The target was a LytTR family transcriptional regulator from Bacteroides.

Target sequence: MITYMHMNEYEILIASPFDREYLVAEICHKLLFAEINQEHGYLEIQIYPTSNQKIVLSLKKFVEAITAAKKHLQAKHIHVVAVNNITILHKDSNKVCLVYENMIFATVSANFLEINIPKGSFLKLPLDKLLEILNSYIT

Starting minibinder sequence: QEARIREVLRELRKAKPSFANVDPADVEVERRGEATFYRFEADGKRWEFMERRGRLYFVDAEPLN

All structures and binding outcomes described here were computed, not measured.

## Variant 1: Met50Leu

Met50, in the binder's third strand, rested against target Ile2. Leucine, placed there in the starting design, shifted predicted binding unfavorably. No reliable model of the complex emerged, though methionine's longer, unbranched side chain may have fitted Ile2 better. The starting design remained the baseline.

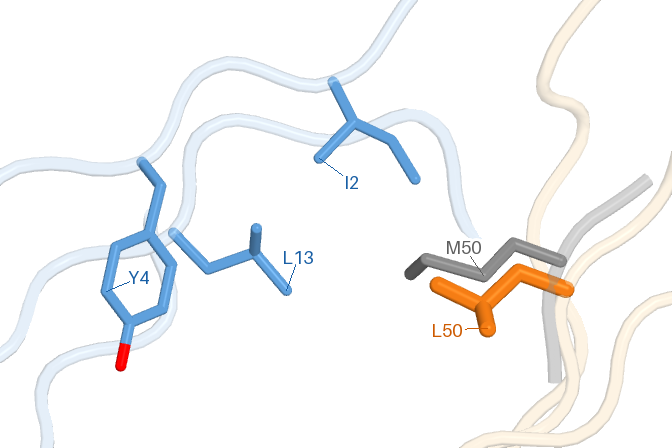
Met50Leu beside target Ile2, Tyr4 and Leu13, with the old side chain gray, the new one orange and target residues blue. Here and below, any dashes link polar atoms that lie close in one sampled model; only those that persist from model to model count as bonds in the text.

## Variant 2: Arg55Phe/Phe58Met

In the binder's fourth strand, Arg55 touched target Pro17 and formed salt bridges with Asp19, Glu26 and Glu35, close to the like charge of target Arg20. Binder Phe58 shared a backbone hydrogen bond with target Ser16. With both substitutions, the predicted interaction was severely undermined. The binding geometry was uncertain. Removing a cation from an acidic cluster was a plausible cause, but the two effects could not be separated.

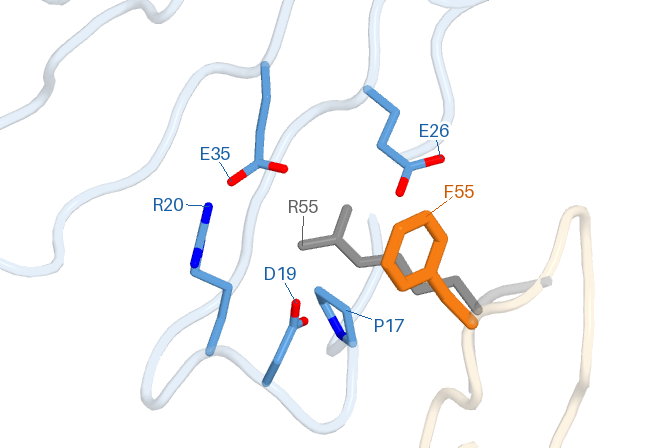
Arg55Phe, laid onto the earlier design's pose, with target Pro17, Asp19, Arg20, Glu26 and Glu35.

## Variant 3: Met50Phe/Arg52Ala

Binder Met50 contacted target Ile2, while Arg52, on the same strand, formed a salt bridge with target Glu11. According to the model, this pair of substitutions probably impaired recognition. The variant could not be positioned reliably. Alanine cannot form a salt bridge and phenylalanine is less pliable than methionine, so either could have contributed.

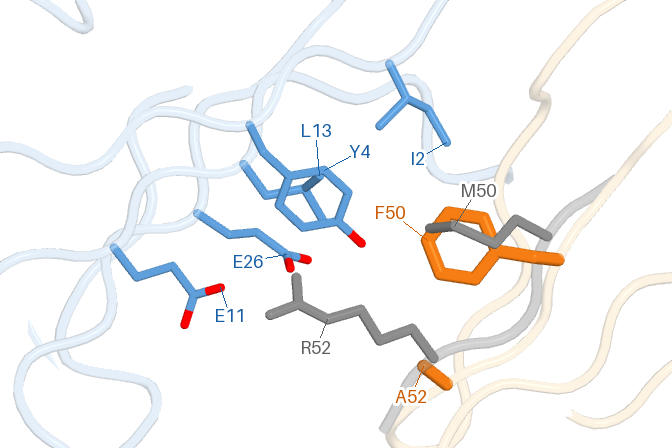
Met50Phe/Arg52Ala with target Ile2, Tyr4, Glu11, Leu13 and Glu26.

## Variant 4: Tyr57Asp

Tyr57, in the binder's fourth strand, lay against target Leu13, Ala15, Ser16, Pro17 and Glu26, and hydrogen-bonded to Glu26. Modelled with the target, the aspartate variant appeared to be a far weaker binder. No dependable arrangement was found. The substitution presumably removed a broad packing surface while bringing a negative charge toward Glu26.

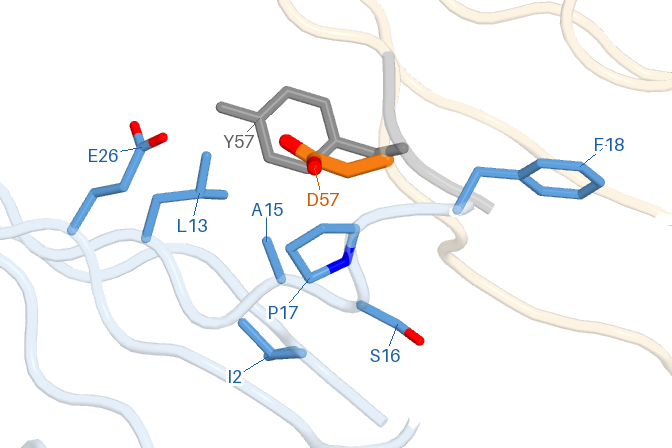
Tyr57Asp among target residues including Leu13, Ala15, Ser16, Pro17 and Glu26.

## Variant 5: Val59Ile

Further along that strand, binder Val59 made a backbone hydrogen bond with target Met1 and touched Ile2. Isoleucine was expected to leave binding about the same. Both contacts persisted, suggesting that the site accepted another branched hydrocarbon but gained little from the extra carbon. Valine was retained.

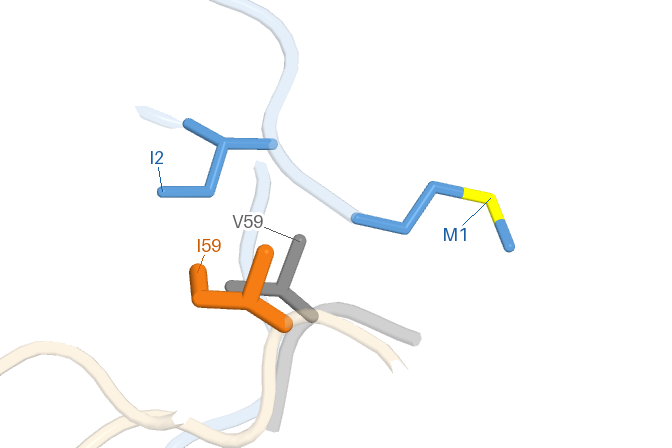
Val59Ile with target Met1 and Ile2.

## Variant 6: Leu56Asn

Binder Leu56, also in the fourth strand, was joined to target Phe18 by a hydrogen bond between their backbones. Introduced into the baseline, asparagine shifted predicted binding favorably. Asn56 preserved the bond and also packed against Phe18, perhaps because its compact, planar amide fitted there more easily than leucine's forked end. This variant became the baseline.

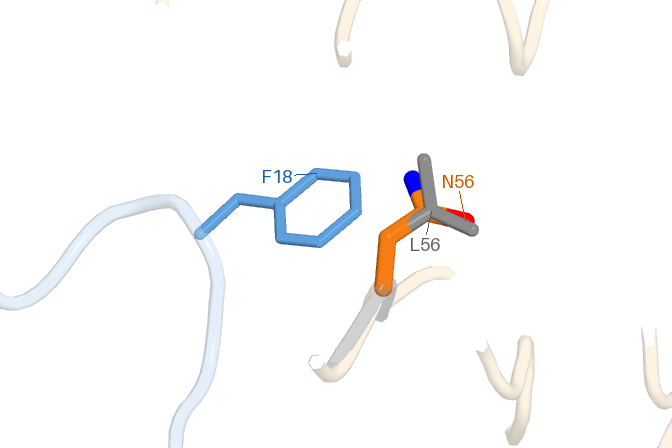
Leu56Asn with target Phe18.

## Variant 7: Leu12Phe

Leu12 reached target Phe18 from the binder's first helix. With phenylalanine in its place, the computed interaction was essentially undisturbed. The new residue also touched Phe18, so an aromatic ring apparently offered no advantage over aliphatic packing here. Leucine stayed.

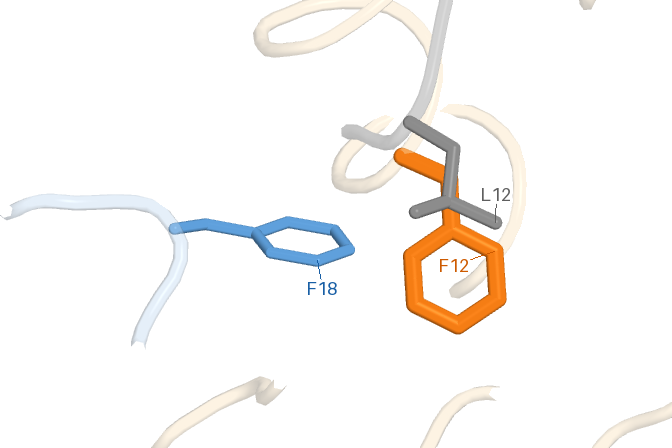
Leu12Phe with target Phe18.

## Variant 8: Val59Asn

Asparagine replaced the binder valine that paired with the backbone of target Met1 and leaned on Ile2. The model indicated that this probably impaired recognition. Asn59 still touched Ile2 and hydrogen-bonded to its backbone, and binder Phe58 gained contact with target Phe18, but the bond to Met1 disappeared. Valine and isoleucine, both nonpolar and favorable to strands, may have held this end of the pairing better.

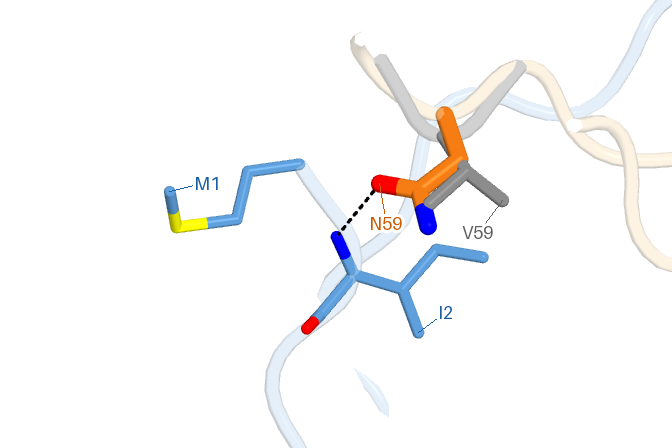
Val59Asn with target Met1 and Ile2.

## Variant 9: Phe58Leu

In the baseline, binder Phe58 engaged target Ser16 through a backbone hydrogen bond. The leucine variant seemed, in modelling, a much weaker binder. Its position on the target was unresolved. Leucine can make the same backbone bond, so that contact did not explain the loss; the ring may have supported the surrounding structure.

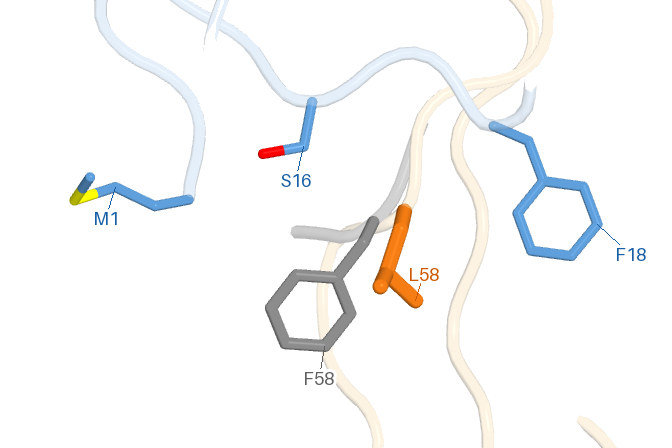
Phe58Leu with target Met1, Ser16 and Phe18.

## Variant 10: Tyr57Asp

This substitution recurred, now beside binder Asn56. Tyr57 still covered target Leu13, Ala15, Ser16 and Pro17, and both touched and hydrogen-bonded to Glu26. Aspartate was predicted to weaken binding greatly. Once more no trustworthy complex resulted, and lost packing and charge repulsion remained the likely reasons.

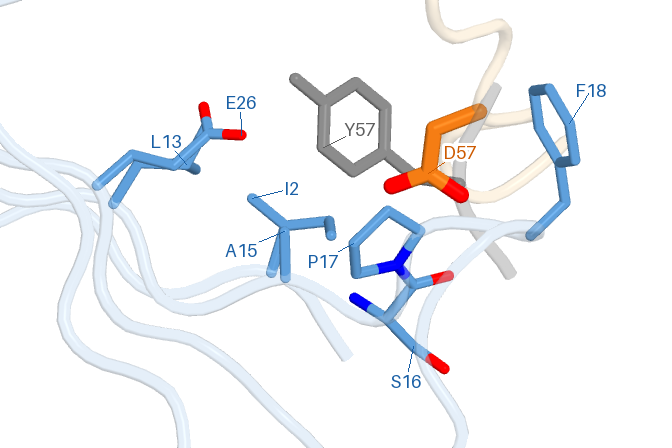
Tyr57Asp near target residues including Leu13, Ala15, Pro17 and Glu26.

## Variant 11: Phe49Tyr

Phe49, in the binder's third strand, abutted target Phe18. Placing tyrosine there shifted predicted binding sharply for the worse. The new contacts could not be established. The only addition was a hydroxyl, which may have been crowded or buried without a hydrogen-bonding partner.

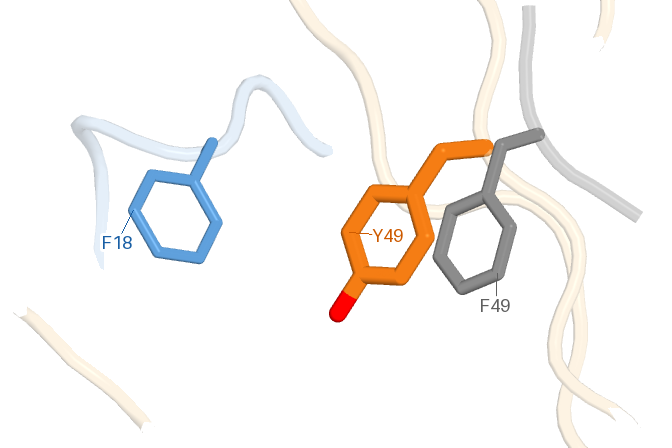
Phe49Tyr with target Phe18.

## Variant 12: Phe49Val

The same binder ring, lying against target Phe18, was next exchanged for valine. The substitution reinforced the predicted interaction. Val49 maintained the contact, and Phe18 also gained binder Ala15 and Phe58 as partners, the former a contact seen in the starting design. A smaller side chain probably let Phe18 settle among its neighbors, consistent with crowding by tyrosine. Val49 joined Asn56 in the baseline.

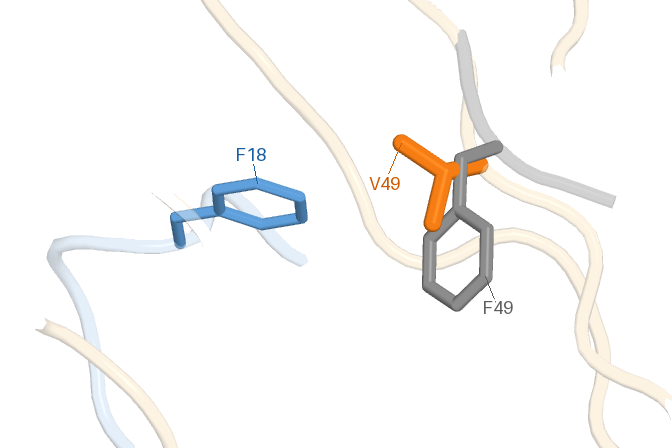
Phe49Val with target Phe18.

## Variant 13: Glu11Arg/Val22Ile

The binder's own Glu11, in its first helix, touched target Phe18, whereas its loop residue Val22 had no persistent contact with the target. By the model's account, the paired substitutions probably enhanced recognition. Arg11 likewise touched Phe18, and Ile22 made no lasting contact, leaving the gain unexplained. The charge reversal might have suited the acidic site, or isoleucine might have steadied the fold. Neither was tested alone, and both entered the baseline.

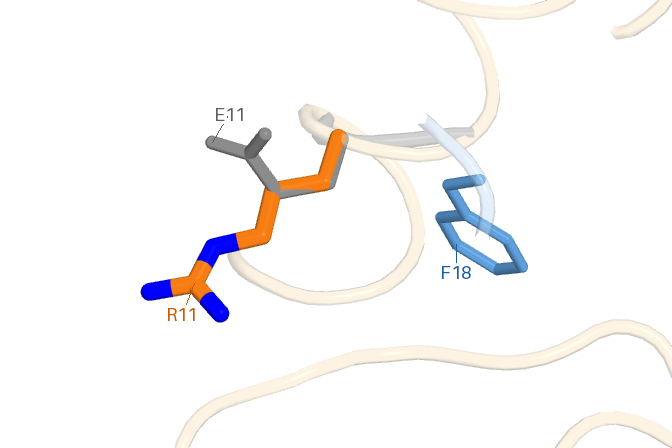
Glu11Arg with target Phe18.

## Variant 14: Val49Tyr/Tyr57Val

Binder Val49 bordered target Phe18, and binder Tyr57 spanned the patch formed by target Leu13, Ala15, Ser16, Pro17 and Glu26. The modelled double variant appeared to bind far more weakly. It had no well-defined placement. Tyrosine at position 49 had already been unfavorable alone, and valine at 57 lacked both ring and hydroxyl, so both may have contributed.

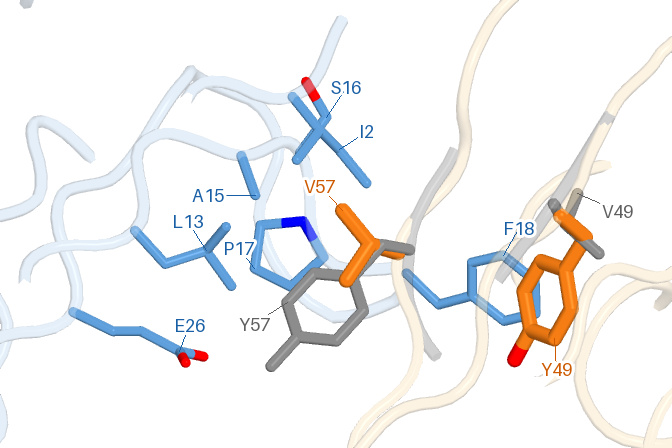
Val49Tyr/Tyr57Val, laid onto the earlier design's pose, with target residues including Leu13, Pro17, Phe18 and Glu26.

## Variant 15: Phe58Ala

Binder Phe58 now touched target Phe18 as well as bonding to the backbone of Ser16. Truncation to alanine was expected to weaken binding severely. Ala58 kept both contacts and added a backbone hydrogen bond with target Met1. Target Phe18, however, lost binder Arg11 and Asn56 while gaining binder Phe19. Together with the leucine result, this suggested that the ring at position 58 organized the pocket around Phe18.

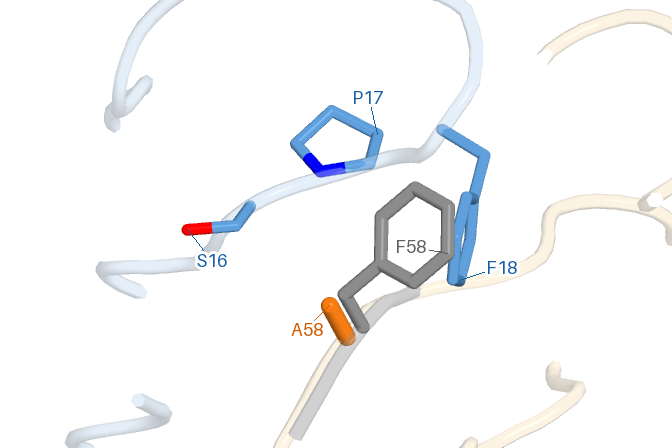
Phe58Ala with target Ser16, Pro17 and Phe18.

## Variant 16: Arg11Tyr

Arg11, in the binder's first helix, lay alongside target Phe18. Tyrosine at this position shifted computed binding unfavorably. It too touched Phe18, so the contacts did not account for the decline. A preference for positive charge would fit the results with glutamate, arginine and tyrosine, but remained an inference. Arginine was kept.

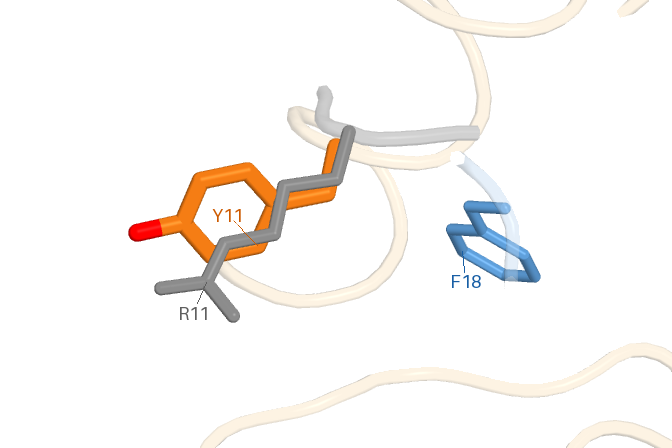
Arg11Tyr with target Phe18.

## The resulting design

The best design was variant 13, which carried Glu11Arg/Val22Ile/Phe49Val/Leu56Asn. It was predicted to bind far better than the starting design, and its interface was modelled with confidence.

Final sequence: QEARIREVLRRLRKAKPSFANIDPADVEVERRGEATFYRFEADGKRWEVMERRGRNYFVDAEPLN

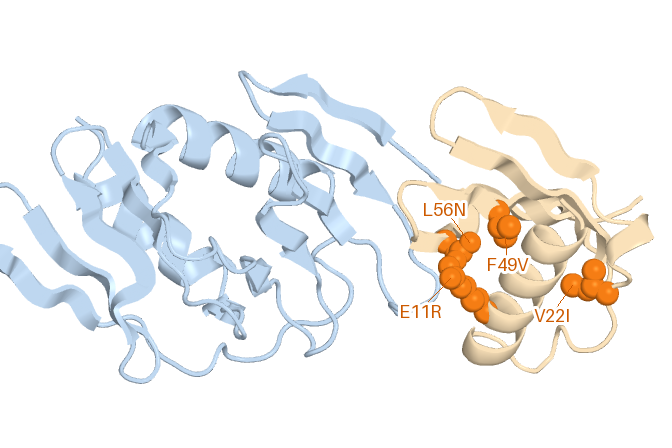
The whole final complex, with the target pale blue, the binder pale orange and side chains that differ from the start as orange spheres.

The predictions favored a binder strand whose backbone at positions 56, 58 and 59 paired with target Phe18, Ser16 and Met1, respectively. Its side chains mattered too: asparagine was preferred to leucine at 56, tyrosine at 57 supplied broad packing and a hydrogen bond to target Glu26, phenylalanine was preferred at 58, and either valine or isoleucine served at 59.

Around target Phe18, the favored binder combined Asn56 and Phe58 with a small nonpolar valine at 49 and the helical residues Arg11, Leu12 and Ala15, with phenylalanine also tolerated at 12. It kept flexible Met50 against target Ile2. Binder arginines met the target's acids, Arg52 and Arg53 pairing with target Glu11 and Arg55 with target Asp19, Glu26 and Glu35, although none of these three was varied alone.

The predictions argued most strongly against aspartate at binder position 57, smaller aliphatic residues at 58 and tyrosine at 49, and also against leucine at 50, asparagine at 59 and tyrosine at 11.